Biochemist: The target is a pheromone/general odorant binding protein from Cinara cedri: MALWKLQVSVLWCGLALLCSSFVNGKYSAEDVDLFGNLCNATKEDMDVVKNYDVPSTETGKCFMKCLCEKSGMLDSYGKYSRTGTKEVLTKYWPETPVNIITKVNDACYMESLKISPTELGTCNYYYKVKKCLNTQYKRYGML

The starting nanobody, numbered sequentially along its chain, is: EVQLVESGGGVVQPGGSLRLSCVASRIDVSLSINAWYRQTPGNQRDWLATIFFGGDTAYADSVKGRFTVSRDNAKNTVYLQMNSLRPEDTALYYCRDMFSNYWGQGTLVTVSS

Structure prediction before any mutation:
């Protein structure tokens, strides 16, 4: 019966969903707490990140700056590094095809060039970078 | 794929020191974020120390001042220097590459009189 086959498929999908944290990324809720505490984020900012969004409070934007600075995504001037970010994305998403990584990286590199030079080094610059990346992650089903 | 191999565990008296090593393959530790954890029976893994891209470090309060994380890029190795060891430091110690989320197998540290 089709209902029995659907029930078995749901069980297998349930087992696959138990492995979804492996597919969705490299940081657990515990990792977000760790980095949030290290970066002086609030619980509210960390909860936004745990829900696969980018926090827009001032402390949340500065959380994004802290993450960018510690990850190798930035050049020596604190700007979005096209090469550095591609390497970070490749390591963070090792099962994502290289053409998808390239599309994500190139899109957000181009968006970063539109950010006013006066915002460089401010928390808002890194918020905009992370917002772009998060949008692309959702676009390609990486979250 | 990434492989992480811990070594340097053993039996040591209270107040003693050990240096744990985590040798990486198929990943460059200088271009990553590496962390040390430990686990006692019946408990979750506890985070101890992280060395970030660029070399900044962070420590859990329970080990700050006693443990030091470092890297030797030429040997592609991450270290945990553990000083002033206490019986409550008895655990299985793991290194982790936080970008790829690979873990080593662990090395046992026993602190007993």
């Amino acid at each position: 019966m089709a209902l029995w086959k659907l029930q078995v498929s749901v069980l297998w999908c349930g087992l696959a969903l138990l492995c979804s944290s492996f597919v969705n990324g490299k940081y657990s809720a515990e990792d977000v707490d760790l980095f949030g505490n290290l970066c002086n984020a609030t619980k509210e900012d960390m909860d936004v990140v745990k829900n696969y969004d980018v926090p827009s409070t001032e402390t949340g934007k500065c959380f994004m700056k802290c993450l960018c600075e510690k990850s190798g995504m930035l050049d020596s001037y604190g700007k979005y590094s096209r090469t550095g970010t591609k390497e970070v994305l490749t390591k963070y998403w090792p099962e994502t095809p290289v053409n998808i990584i390239t599309k994500v990286n190139d899109a957000c590199y181009m968006e970063s060039l539109k950010i006013s030079p006066t915002e460089l080094g401010t928390c808002n610059y890194y918020y905009k970078v992370k917002k772009c990346l998060n949008t692309q992650y959702k676009r390609y089903g990486m979250l | 794929e990434v492989q992480l191999v811990e070594s340097g565990g053993g039996v040591v008296q209270p107040g003693g020191s050990l240096r744990l090593s985590c040798v990486a393959s198929r990943i460059d530790v200088s271009l990553s974020i590496n962390a040390w954890y430990r686990q006692t029976p019946g408990n979750q893994r506890d985070w101890l120390a992280t060395i970030f891209f660029g070399g900044d470090t962070a420590y859990a309060d329970s080990v700050k001042g006693r443990f030091t994380v470092s890297r030797d890029n030429a040997k592609n190795t991450v270290y945990l220097q553990m000083n002033s060891l206490r019986p409550e430091d008895t655990a299985l110690y793991y290194c982790r590459d936080m970008f790829s989320n690979y873990w080593g197998q662990g090395t046992l540290v026993t602190v007993s009189s």

Structural biologist: All the structures and outcomes here come from computation, with nothing measured experimentally.

Biochemist: How does L31F+F52Y+R96F+F99Y compare with the starting design?

Structural biologist: It probably performs far worse, with no reliable binding pose. In the starting binder, Leu31 in CDR1 hydrogen-bonds through its backbone to target Lys91, and Phe52 in CDR2 rests against target Phe35 and Lys70. In CDR3, Arg96 forms a salt bridge with target Asp31, while Phe99 lies against target Ser71, Val88 and Lys91. Phenylalanine cannot replace that salt bridge, but no single substitution can be blamed.

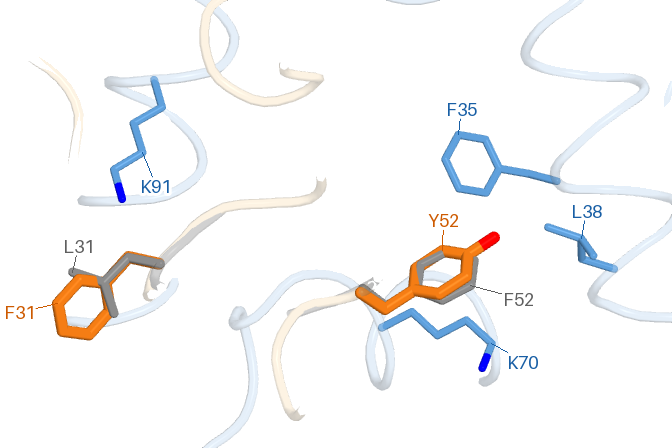
F52Y and L31F are laid onto the earlier pose near target Phe35, Lys70 and Lys91, with old side chains gray, new ones orange and target residues blue. These views use one predicted model apiece and draw its polar contacts as dashes; the text goes by what most predictions agree on, which may be fewer bonds.

Biochemist: What consequence does I33L+M98R+F99M+N101L have for binding?

Structural biologist: Predicted binding becomes much weaker, and the pose is uncertain. The binder's Ile33 in CDR1 only grazes target Lys70 and Ser71, as its Asn101 in CDR3 does target Lys26. Its Met98, also in CDR3, packs against target Phe35. Putting a charge there while reshaping position 99 may spoil the nonpolar packing.

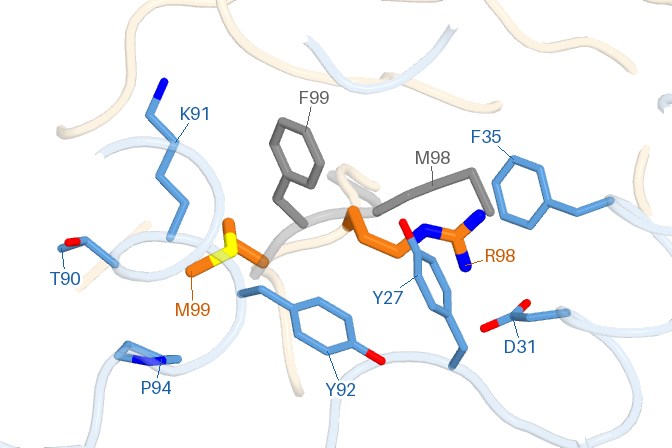
M98R and F99M are overlaid on the earlier pose near target Asp31, Phe35, Lys91 and Tyr92.

Biochemist: Tell me plainly whether F52M+F53G helps or harms.

Structural biologist: It is predicted to harm binding badly, leaving no dependable pose. Both CDR2 rings go: Phe52 from target Phe35 and Lys70, and Phe53 from target Ser71 and Gly72. Methionine is flexible and glycine has no side chain, so the loop plausibly loses its fit.

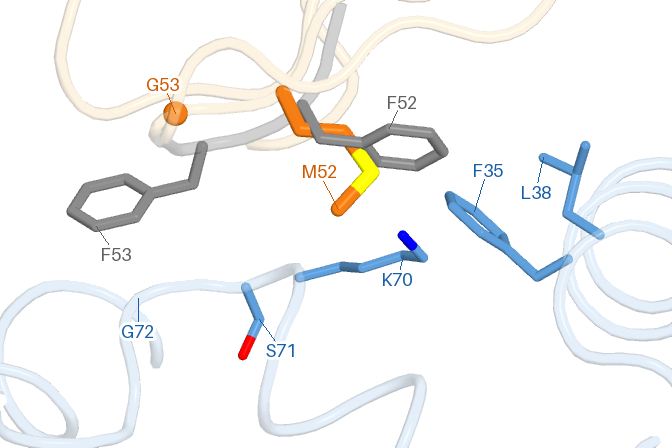
F52M and F53G are placed on the earlier pose beside target Phe35, Lys70, Ser71 and Gly72.

Biochemist: Should I33T+F52L keep, gain or lose binding?

Structural biologist: It is likely to lose a great deal, and no convincing complex emerges. Threonine makes the binder's lightly engaged position 33 more polar. Leucine keeps position 52 hydrophobic but offers no flat ring to target Phe35, which I suspect matters more.

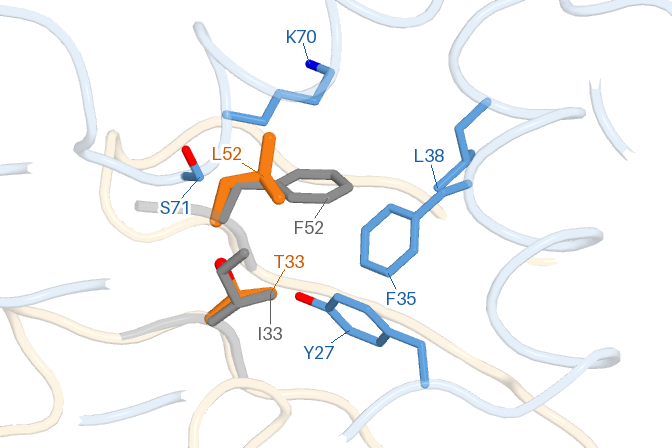
F52L and I33T are superimposed on the earlier pose near target Phe35, Lys70 and Ser71.

Biochemist: How does G54R measure up against the starting design?

Structural biologist: It probably outperforms it by a wide margin, and becomes the best design so far. Gly54 in CDR2 has no steady contact, whereas arginine reaches a target loop and hydrogen-bonds to the backbone of Leu74 and Asp75. Its long side chain ends in hydrogen-bond donors well suited to backbone carbonyls, which may explain the gain.

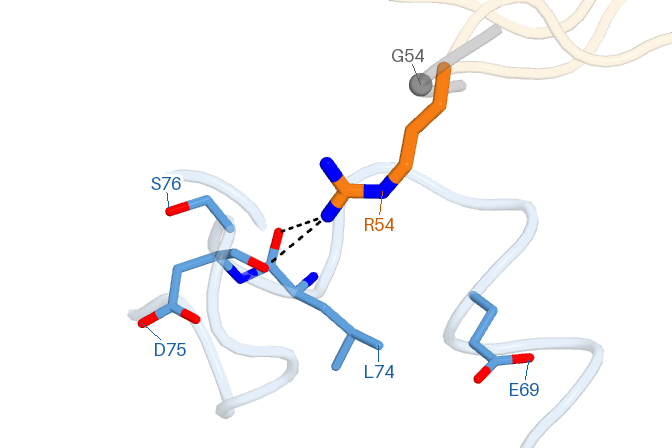
G54R is shown with target Glu69, Leu74, Asp75 and Ser76.

Biochemist: With Arg54 carried forward, what does F52A do?

Structural biologist: Binding is expected to become far weaker, with no trustworthy pose. This variant isolates the binder's Phe52. A methyl group cannot cover target Phe35 and Lys70 as the ring does, so that packing appears central to the interface.

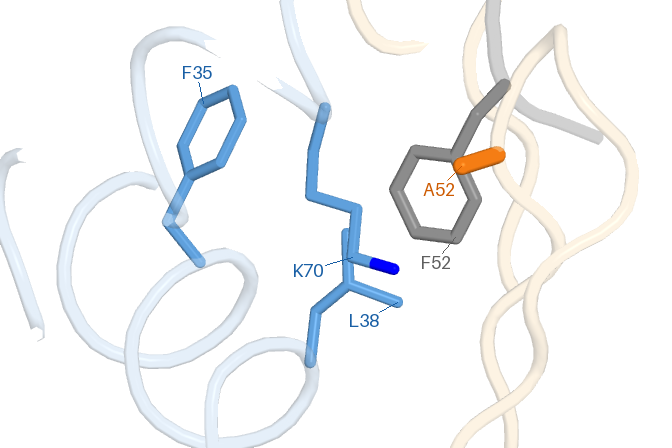
F52A is shown with target Phe35, Leu38 and Lys70.

Biochemist: Does F53E help or harm?

Structural biologist: It harms predicted binding severely, and the binder finds no clear placement. In the best design so far, Phe53 packs against target Ser71 and Gly72 and makes a backbone-to-backbone hydrogen bond with target Lys70. Glutamate probably pays heavily to shed water against this uncharged patch, despite the lysines nearby.

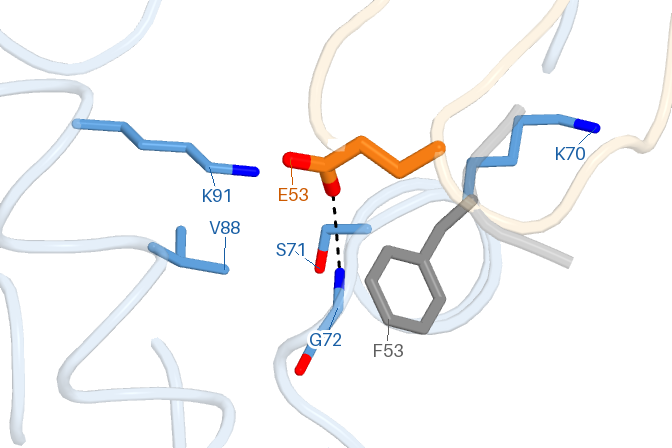
F53E is shown with target Lys70, Ser71, Gly72, Val88 and Lys91.

Biochemist: Is D56E+R96N expected to keep, gain or lose binding?

Structural biologist: It is likely to lose heavily, with the pose left unresolved. The binder's Asp56 in CDR2 forms a salt bridge with target Lys70, and its Arg96 forms one with target Asp31. Glutamate retains the charge at a longer reach, while asparagine is short and neutral. The latter looks more disruptive, though this variant cannot separate them.

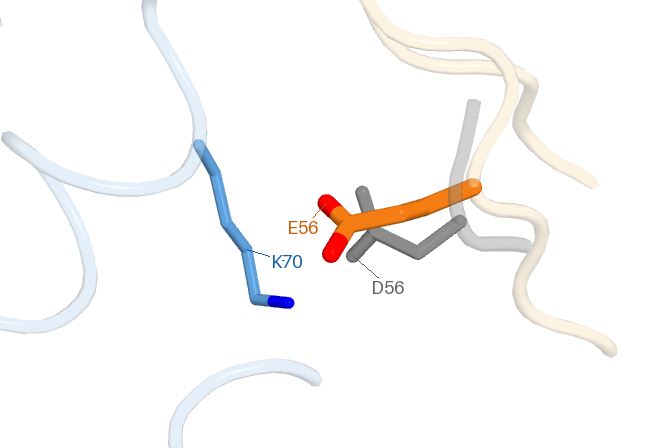
D56E is shown with target Lys70.

Biochemist: Evaluate L31R+F53L+F99L+S100G against the best design so far.

Structural biologist: It probably outperforms it, and all four substitutions are carried forward. The binder's Arg31 keeps the backbone hydrogen bond to target Lys91 and adds packing and a salt bridge with target Glu87.

Other contacts shrink. Leu53 retains only the packing against target Gly72, and Leu99 only that against target Lys91. Gly100 in CDR3 brushes that lysine just as serine does, and Arg54 loses its bond to target Leu74. The new charge pair is a tempting explanation, but the credit belongs to the set.

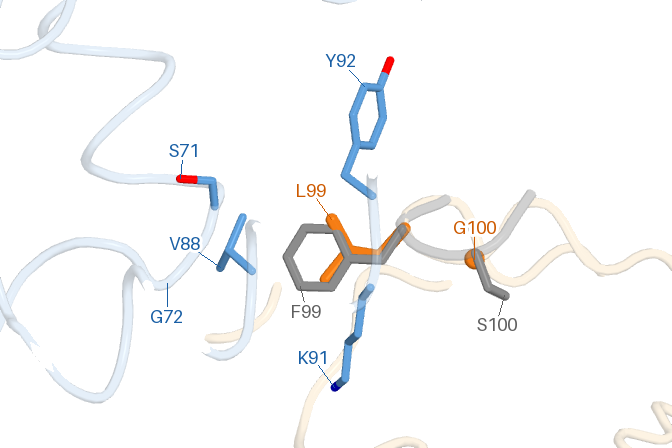
F99L and S100G are shown with target Ser71, Gly72, Val88, Lys91 and Tyr92.

Biochemist: What effect does A58E have on binding?

Structural biologist: Essentially none is predicted, so Ala58 stays. Either residue at this CDR2 position packs against target Leu38, glutamate presumably using the nonpolar part of its side chain. Elsewhere, the binder's Leu53 gains contact with target Ser71 while its Arg54 loses the bond to target Asp75, shifts that may offset each other.

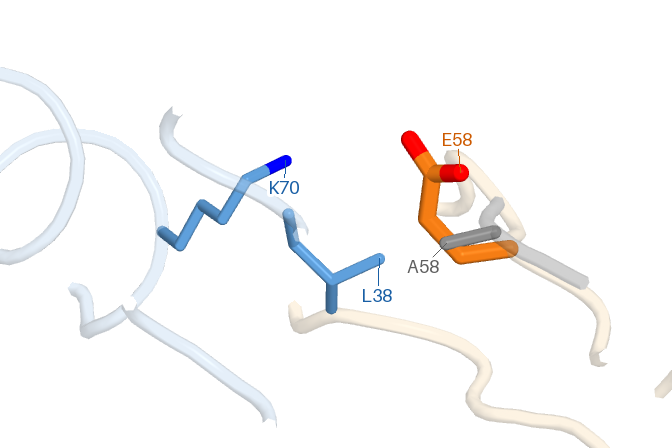
A58E is shown with target Leu38 and Lys70.

Biochemist: Is R31Q+F52Y a help or a harm?

Structural biologist: A large harm in the prediction, which yields no credible pose. Glutamine gives up the salt bridge to target Glu87. Tyrosine adds a hydroxyl to a ring that now nestles against target Phe35, Leu38 and Lys70, where it may lack room or a partner. Every variant replacing the binder's Phe52 so far fares poorly, so I lean toward tyrosine as the cause.

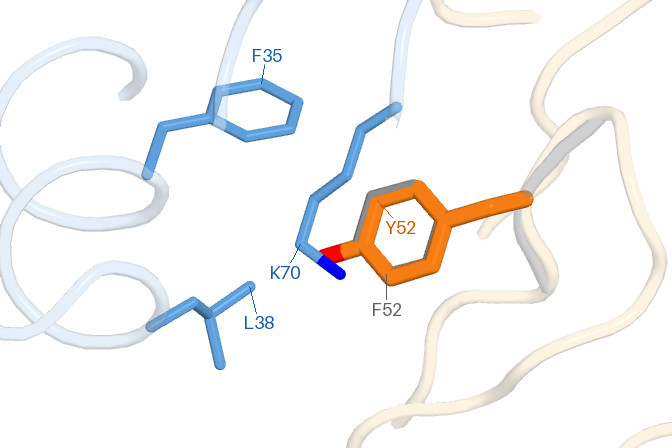
F52Y is laid onto the earlier pose beside target Phe35, Leu38 and Lys70.

Biochemist: Would R31T keep, gain or lose binding?

Structural biologist: It is likely to keep it at about the same level, and the best design so far stands. Threonine loses the salt bridge but still packs against target Glu87. It also retains the backbone bond to target Lys91 and adds a further hydrogen bond to that residue. A positive charge at binder position 31 therefore seems dispensable.

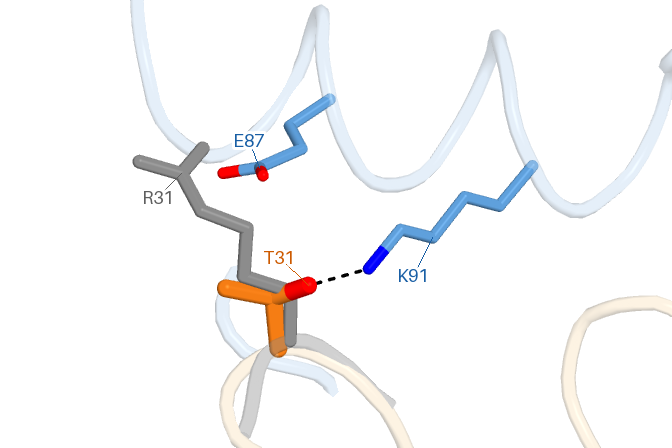
R31T is shown with target Glu87 and Lys91, the old binder laid onto the new pose.

Biochemist: How does R96D compare with the best design so far?

Structural biologist: It probably falls far short, and the model cannot place it confidently. The binder's Arg96 pairs with target Asp31, so the substitution likely turns attraction into repulsion between carboxylates.

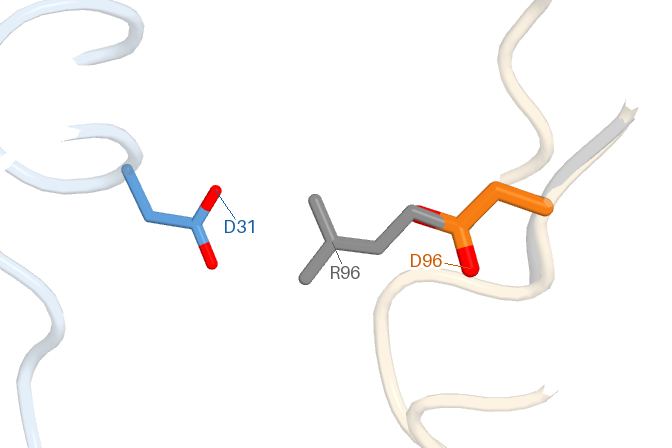
R96D is overlaid on the earlier pose beside target Asp31.

Biochemist: What does R96K do to binding?

Structural biologist: Predicted binding becomes weaker, so Arg96 stays. Lysine preserves the salt bridge with target Asp31, although the binder's Arg54 loses its bond to target Asp75. Charge alone seems insufficient: arginine's broad, flat guanidinium group may hold the aspartate in a better geometry.

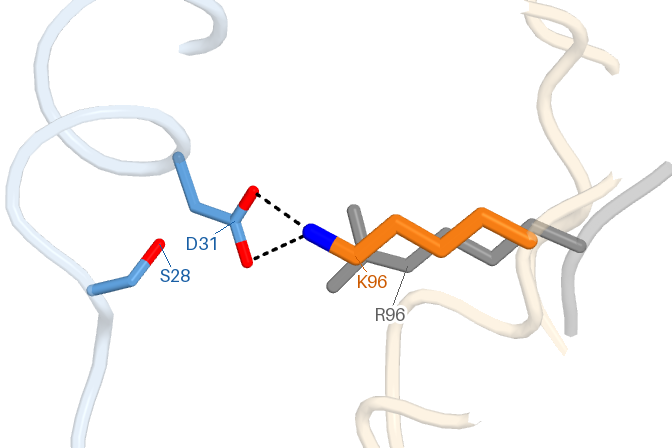
R96K is shown with target Ser28 and Asp31.

Biochemist: Does R31T+L53V help or harm?

Structural biologist: It is predicted to help, and both substitutions are kept. The binder's Thr31 trades the salt bridge for hydrogen bonds to target Glu87 and Lys91, retaining the packing and backbone bond. Where Leu53 packs only against target Gly72, Val53 also meets target Ser71 and restores the backbone-to-backbone bond with target Lys70. In CDR1, Asp28 gains a backbone bond to target Lys91, and Ile33 now packs against target Ser71.

Since R31T alone changes little, the gain probably comes from valine or the combination. Its shorter, branched side chain may let the loop settle closer.

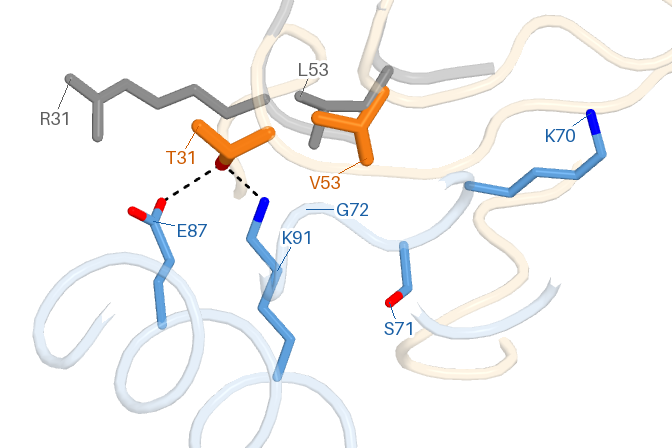
R31T and L53V are shown with target Lys70, Ser71, Gly72, Glu87 and Lys91.

Biochemist: Which design is best overall?

Structural biologist: That last variant, which carries L31T+F53V+G54R+F99L+S100G relative to the start. It has a confidently modelled interface and is predicted to bind far better than the starting design.

Its sequence is: EVQLVESGGGVVQPGGSLRLSCVASRIDVSTSINAWYRQTPGNQRDWLATIFVRGDTAYADSVKGRFTVSRDNAKNTVYLQMNSLRPEDTALYYCRDMLGNYWGQGTLVTVSS

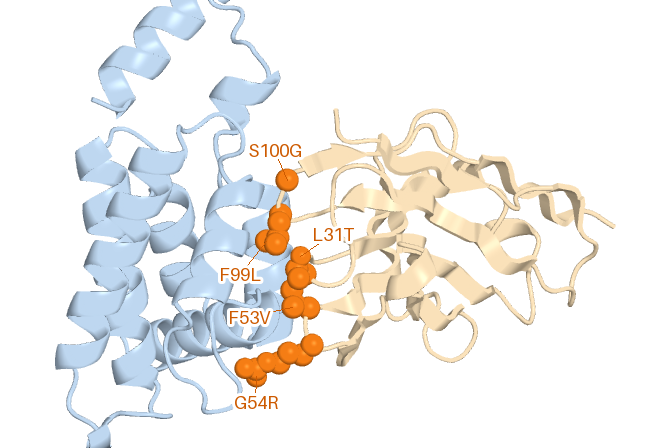
The final complex has the target in pale blue and the binder in pale orange, with side chains that differ from the start as orange spheres.

Biochemist: What does this target want from a binder?

Structural biologist: The predictions favor hydrophobic cover for the target's helical Leu34, Phe35 and Leu38, centered on binder Phe52 and supported by Ile33, framework Trp47, Ala58 and Met98. Salt bridges accompany it, from binder Arg96 to target Asp31 and from binder Asp56 to target Lys70.

They favor a compact nonpolar residue such as valine at binder position 53, against target Ser71 and Gly72. Around target Glu87 and Lys91, they favor a hydrogen-bonding residue such as threonine at binder position 31, with Ile27 and Leu99 packing against the lysine. Arginine at binder position 54 gives a large predicted gain, although its loop contacts do not persist in the final model, so the reason remains uncertain.

They argue against replacing the binder's Phe52, putting glutamate at 53, or exchanging Arg96, even for lysine. The binder's Asp28 also sits near the like-charged target Glu87, a possible liability that no variant tests.